Researcher: The target is a bacterial O-acetyl-ADP-ribose deacetylase, with the sequence: MSLDGDYMELKKNTSIIELKKGDITKQNDIDAIVNAANAELKTGGGVAGAIHRGAGPKLEAACRPLAPIKPGDAVITAAFELPNQYVIHCLGPVYGRDKPEAELLENCYSNALGVAEDNKIESIAFPSISTGAFSYPVEEAAKVALTAVTKKMASLTSVKRIWFILHSDKDLEIYQRQLQKISDGQE

The starting minibinder is: MSLEEFVMEKFNEFRKEFRKRKRELLEKYSGGEAERIEKEADKFFEAFHELFKALMRIIDEIEQ

Modeller: All structures and binding outcomes here are computer predictions, not measurements.

Researcher: What do F11W and F45H do to the starting binder?

Modeller: They are predicted to weaken binding greatly. The binder's Phe11, in helix 1, and Phe45, in helix 2, both rest on the target's loop residue Pro83, and Phe45 also meets target Asn28. The candidate has no reliable placement, so I can only infer that bulkier tryptophan, more polar histidine or both disturb this fit. The starting design remains the template.

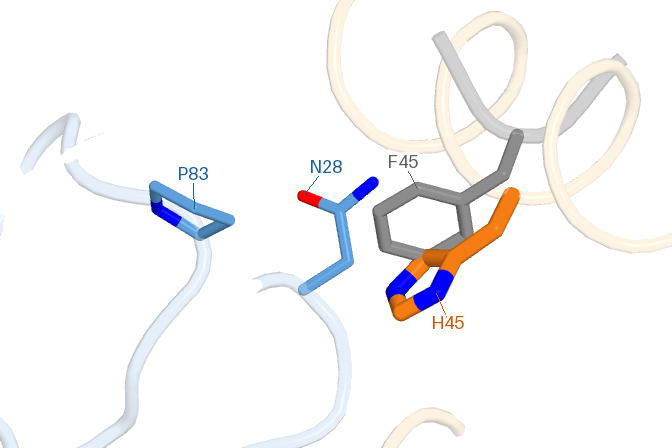
F45H beside target Asn28 and Pro83, with the old side chain gray, the new one orange and target residues blue. Dashes in these pictures mark polar contacts in a single prediction; the text goes by what most predictions agree on, which may be fewer bonds.

Researcher: What about N12Q with K28E?

Modeller: The modelled interaction gets stronger, and this candidate becomes the template. The binder's Asn12 hydrogen-bonds to target Gln85, whereas the longer Gln12 reaches the backbone of Pro83, Asn84 and Gln85. Binder Lys16 also trades its salt bridge with target Asp31 for a hydrogen bond to Gln85. Binder position 28 has no lasting target contact either way, so glutamine's reach is the likelier explanation, though it isn't tested alone.

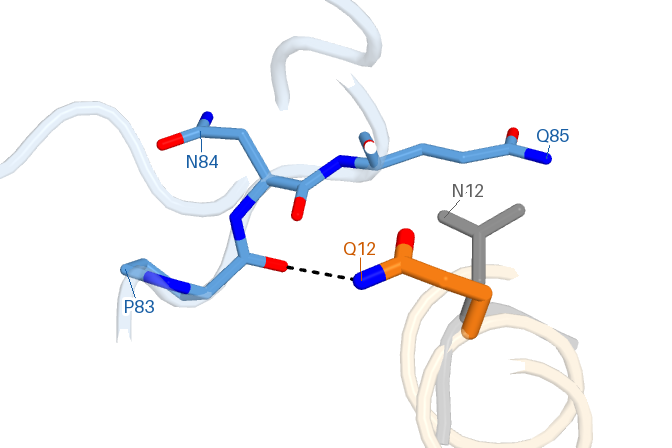
N12Q with target Pro83, Asn84 and Gln85.

Researcher: And Q12H together with H49Y?

Modeller: That candidate is predicted to bind much worse. The binder's His12 keeps the backbone bond to target Asn84 but loses those to Pro83 and Gln85, perhaps because a rigid ring cannot follow the loop. In helix 2, Tyr49 preserves histidine's bond to the target's Glu81 backbone and adds contact with Leu82, while binder Phe45 leaves Pro83. Neither substitution is kept.

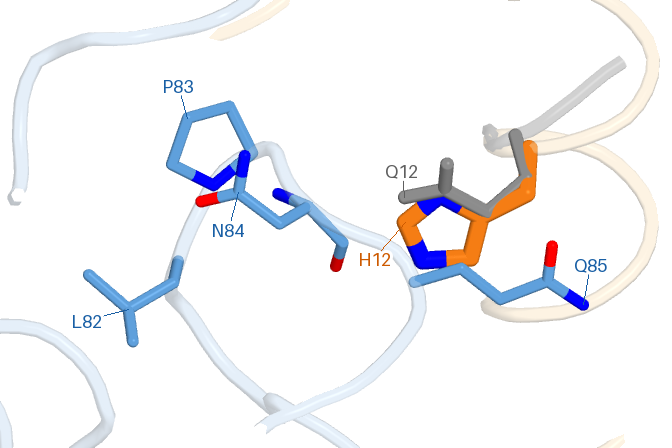
Q12H with target Leu82, Pro83, Asn84 and Gln85.

Researcher: How do Q12L and K16A fare?

Modeller: Predicted binding weakens sharply, and the template stays. The model cannot place this candidate with confidence. Neither leucine nor alanine has a side chain that can hydrogen-bond, so the binder presumably loses its polar hold on the target's loop from Pro83 to Gln85.

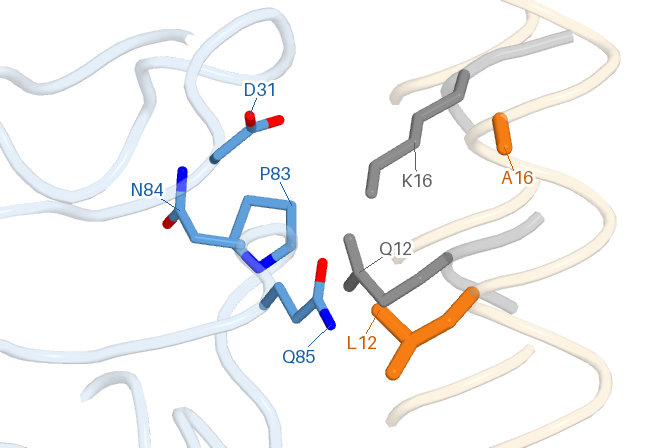
Q12L and K16A with target Asp31, Pro83, Asn84 and Gln85.

Researcher: Take K16R, R19F and H49Y.

Modeller: Together they are predicted to strengthen binding, and all enter the template. The binder's Arg16 keeps the bond to target Gln85. Phe19 lies against target Asn28 and Asp29 and removes a positive charge near target Arg161, which may ease repulsion. Tyr49 spreads across target Glu81, Leu82 and Pro83.

Elsewhere, binder Arg23 gains a salt bridge to Asp29 and Glu46 a hydrogen bond to Asn28, while Phe45 loses Pro83 and Lys53 loses Glu81. The credit cannot be divided, but H49Y evidently can be tolerated, which points to Q12H in the earlier loss.

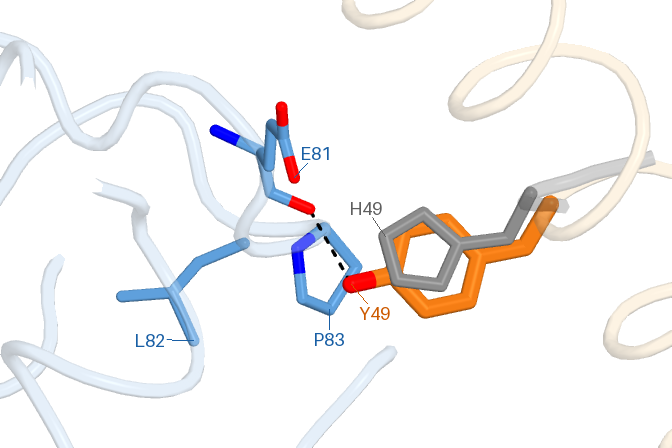
H49Y with target Glu81, Leu82 and Pro83.

Researcher: What happens with Y49H and F52Y?

Modeller: The candidate is predicted to bind better and becomes the template. The binder's Phe52 only grazes the target, but Tyr52 settles against Phe80 and Glu81 and hydrogen-bonds to the Phe80 backbone, plausibly through its added hydroxyl. The restored His49 still bonds to the Glu81 backbone. Binder Phe45 and Lys53 recover their contacts with Pro83 and Glu81, although Glu46 lets go of Asn28. Either substitution could contribute.

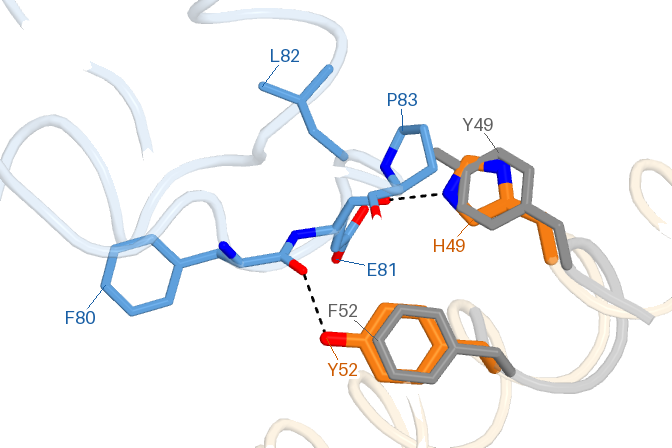
Y49H and F52Y with target Phe80, Glu81, Leu82 and Pro83.

Researcher: How about E4Q, M8F and H49K?

Modeller: The modelled interaction gets much weaker, so none is kept. Neutral Gln4 loses the binder's salt bridge from that position to Lys58, on a target helix. Phe8 meets target Gln85 in place of Phe80, and Lys49 gives up the target's Glu81 backbone for a bond to Asn28. Contacts gained elsewhere apparently do not make up for these losses.

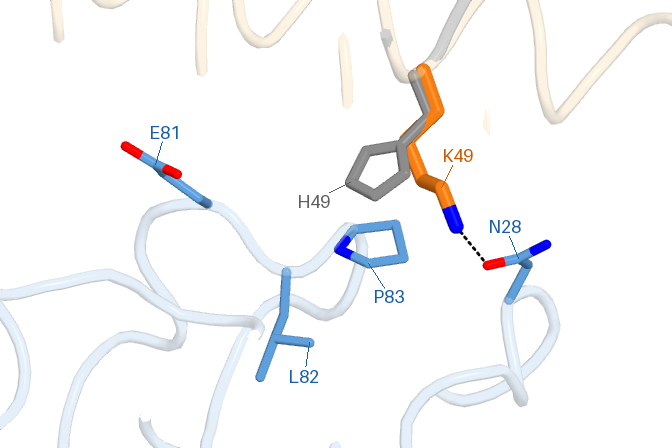
H49K with target Asn28, Glu81, Leu82 and Pro83.

Researcher: What comes of Q12L with R15H?

Modeller: A large drop in predicted binding, which leaves the template as it is. The binder's Arg15 links two target loops, bonding to the backbone of Asn28, Ile30 and Pro83 and forming a salt bridge with Asp31. The shorter, mostly neutral His15 retains only the Asn28 bond. Leu12 still touches target Gln85 but makes none of glutamine's backbone bonds.

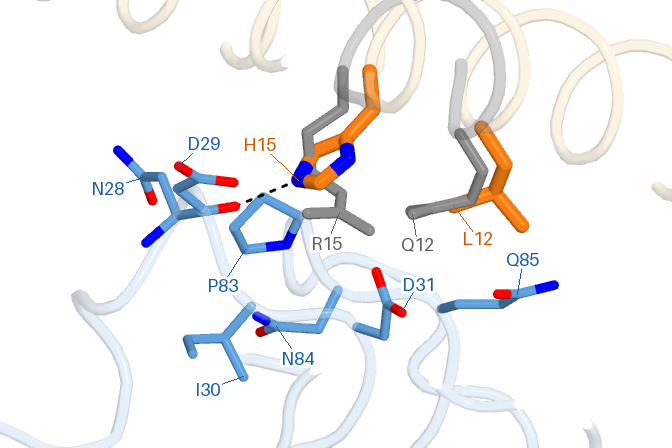
R15H and Q12L with target Asn28 to Asp31 and Pro83 to Gln85.

Researcher: And E4A plus R57E?

Modeller: These are predicted to weaken binding and are not adopted. The binder's Ala4 has neither the reach nor the charge to pair with target Lys58. In helix 2, Arg57 forms a salt bridge with target Glu81, and Glu57 puts a negative charge there instead, probably turning attraction into repulsion.

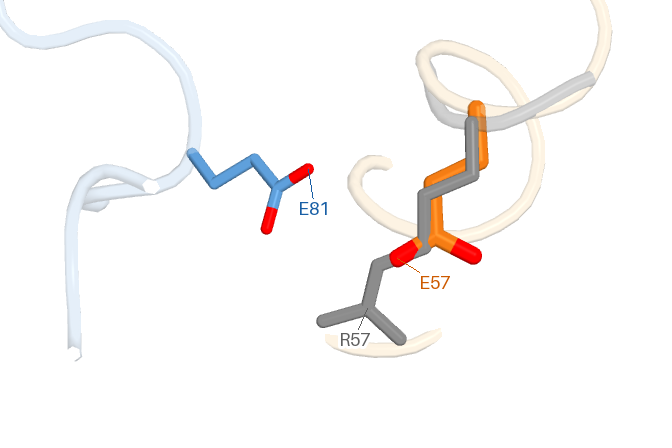
R57E with target Glu81.

Researcher: What do M8I, R15Y and M56I give?

Modeller: A candidate predicted to bind far worse, so the template holds. No dependable complex emerges to explain it. In the template, the binder's flexible Met8 and Met56 both lean on target Phe80, and branched isoleucines may fit less easily. Tyrosine at binder position 15 also lacks arginine's charge for target Asp31.

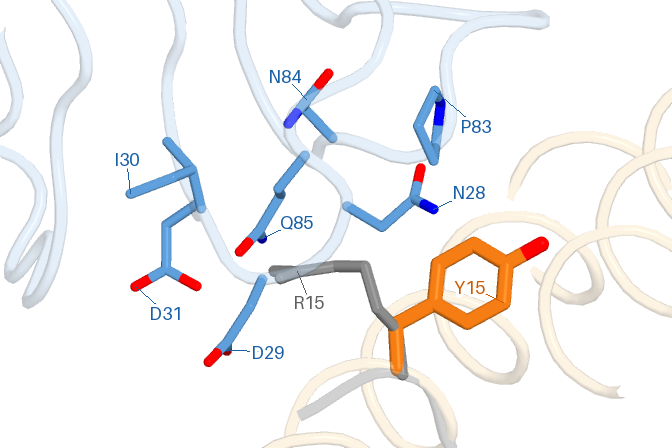
R15Y laid onto the template's pose, with target Asn28 to Asp31 and Pro83 to Gln85.

Researcher: Suppose R15Y comes with M56D.

Modeller: The modelled interaction is far weaker, and both are discarded. Placement is again uncertain. Besides losing Arg15, the binder swaps the nonpolar Met56 for a short, charged aspartate, probably a poor neighbour for the ring of target Phe80.

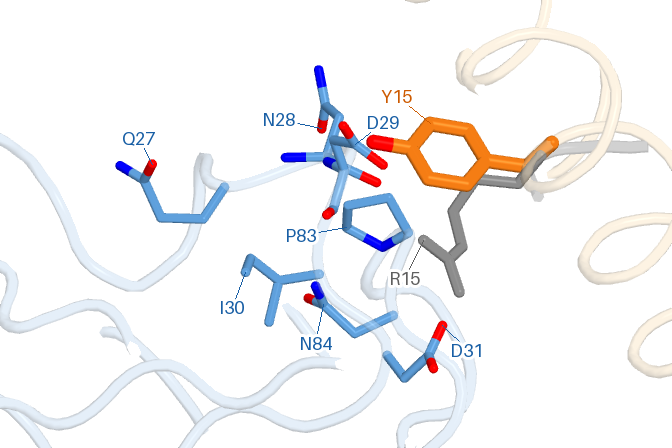
R15Y laid onto the template's pose, with target Gln27 to Asp31, Pro83 and Asn84.

Researcher: And R15Y with K53R?

Modeller: This too is predicted to weaken binding severely, and the template is unchanged. There are no trustworthy contacts to inspect. However, K53R is conservative, keeping a long, positive binder side chain where lysine meets target Glu81. That makes R15Y the main suspect, since tyrosine cannot reproduce arginine's charge or its spread of hydrogen-bond donors.

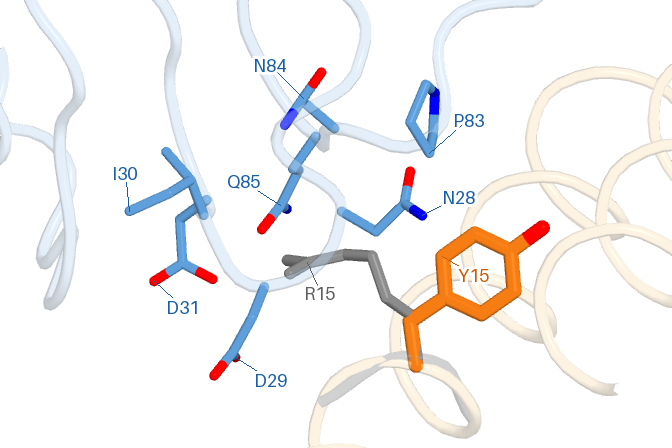
R15Y laid onto the template's pose, with target Asn28 to Asp31 and Pro83 to Gln85.

Researcher: Where do R15E and R57N lead?

Modeller: To much weaker predicted binding, with no convincing placement, so neither carries forward. The binder's Glu15 would bring negative charge toward target Asp31 and could not donate hydrogen bonds to backbone carbonyls. Asn57 would also forfeit the salt bridge to target Glu81.

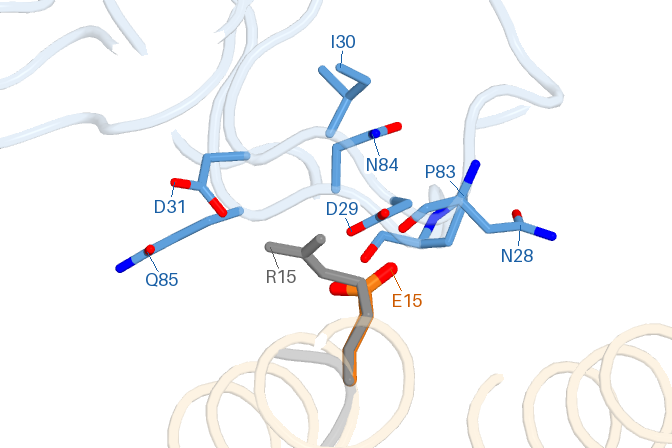
R15E laid onto the template's pose, with target Asn28 to Asp31 and Pro83 to Gln85.

Researcher: What about R16A and Y52E?

Modeller: The pair is predicted to bind far worse than the template, which stays. The binder's Ala16 loses the bond to target Gln85, and Glu52 loses tyrosine's hold on Phe80 and Glu81. Binder Met8 also slips from Phe80. An acid seems ill suited to a spot between an aromatic ring and another acid, though both substitutions remove contacts.

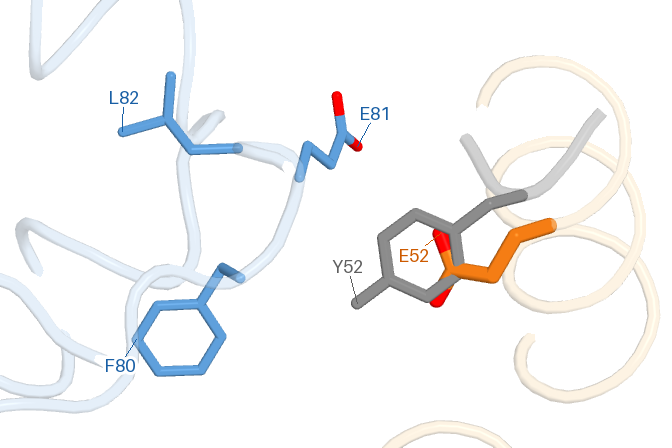
Y52E with target Phe80, Glu81 and Leu82.

Researcher: How does R16Q do alongside F19I?

Modeller: The modelled interaction weakens, and both are left out. The binder's Gln16 still bonds to target Gln85, but Gln12 loses its bond to that residue's backbone. Ile19 touches target Asp29 without reaching Asn28, and binder Lys22 replaces Arg23 as Asp29's salt-bridge partner. Phenylalanine's broad ring may cover this loop better.

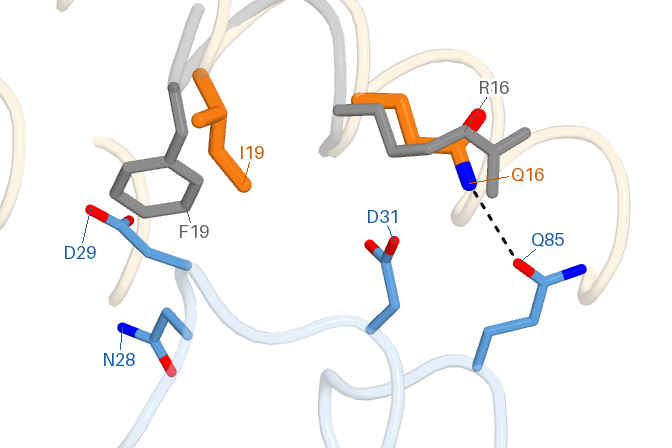
F19I and R16Q with target Asn28, Asp29, Asp31 and Gln85.

Researcher: Consider Q12L with R57Q.

Modeller: That is predicted to weaken binding, so the template stands. The binder's Leu12 touches target Gln85 without the backbone bonds, Gln57 offers target Glu81 a hydrogen bond in place of a salt bridge, and Met8 leaves target Phe80. The drop is smaller than when Q12L accompanies K16A or R15H, suggesting those partners add to the damage.

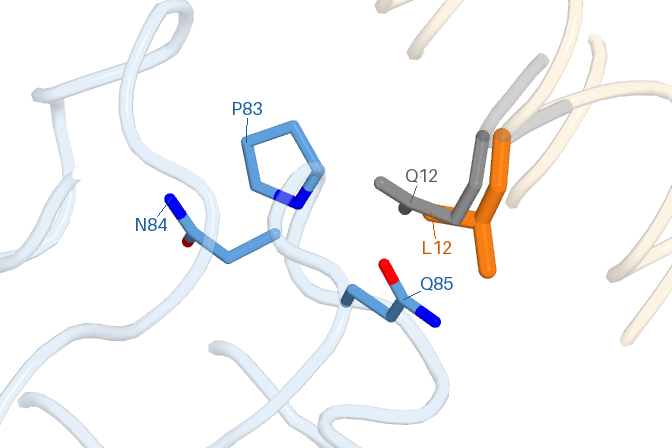
Q12L with target Pro83, Asn84 and Gln85.

Researcher: What is the effect of F19A and R57F?

Modeller: The candidate is predicted to bind worse and is set aside. Like isoleucine, the binder's Ala19 keeps target Asp29 but misses Asn28. Phe57 makes no persistent target contact, so the salt bridge to Glu81 goes unreplaced. Binder Arg15 and Arg23 gain contact with Pro83 and Asp29 respectively, apparently too little to compensate.

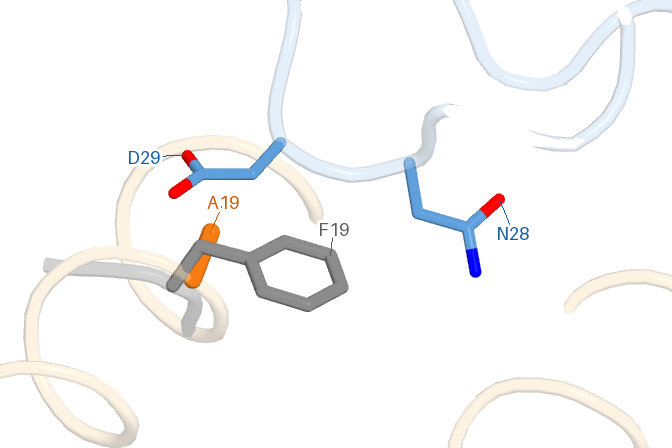
F19A with target Asn28 and Asp29.

Researcher: And R15N with Y52L?

Modeller: Predicted binding falls steeply, and neither is retained. The model finds no reliable arrangement. The binder's Asn15 is uncharged and probably too short to span the two target loops, while Leu52 has no hydroxyl for the backbone of target Phe80.

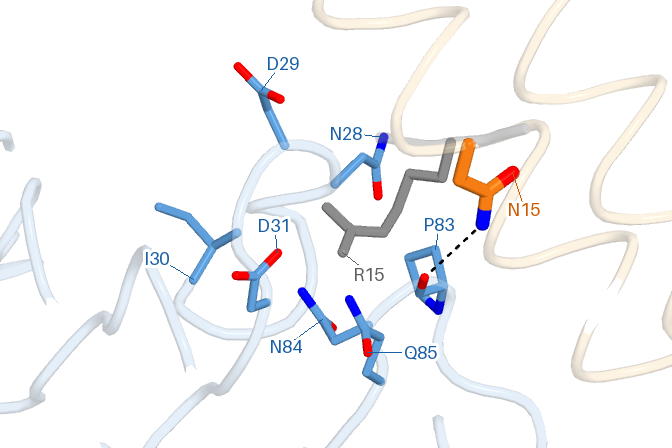
R15N with target Asn28 to Asp31 and Pro83 to Gln85.

Researcher: Which design is best overall?

Modeller: The template carrying N12Q, K16R, R19F, K28E and F52Y, with His49 restored. It is predicted to bind far better than the start, through a confidently modelled interface. Its sequence is: MSLEEFVMEKFQEFRREFFKRKRELLEEYSGGEAERIEKEADKFFEAFHELYKALMRIIDEIEQ

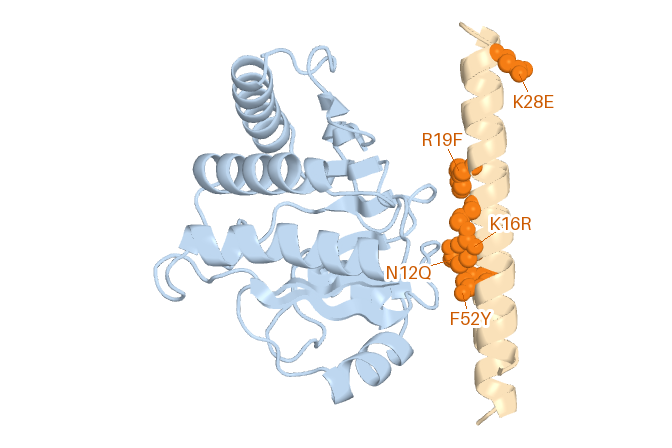
The whole final complex, with the target pale blue, the binder pale orange and side chains that differ from the start as orange spheres.

Researcher: What does this target want from a binder?

Modeller: The predictions favor side chains that hydrogen-bond to the backbone of its loops, Asn28 to Asp31 and Phe80 to Gln85. On the binder, that means arginine at 15 to link the loops and pair with Asp31, glutamine at 12, histidine at 49 (tyrosine is tolerated) and tyrosine at 52, with a long donor at 16 for Gln85.

Around these, they favor nonpolar cover: binder phenylalanines at 11 and 45 against target Pro83, another at 19 over Asn28 and Asp29, and methionines at 8 and 56 against Phe80. Charges should be complementary, with binder Glu4 and Asp60 facing target Lys58, Arg23 facing Asp29 and Arg57 facing Glu81.

The predictions weigh against replacing the binder's Arg15, Gln12 or Arg57, shrinking its residues 16 or 19, and bringing acids near target Asp31, Phe80 or Glu81. Since substitutions always come in groups here, each single-position preference remains an inference.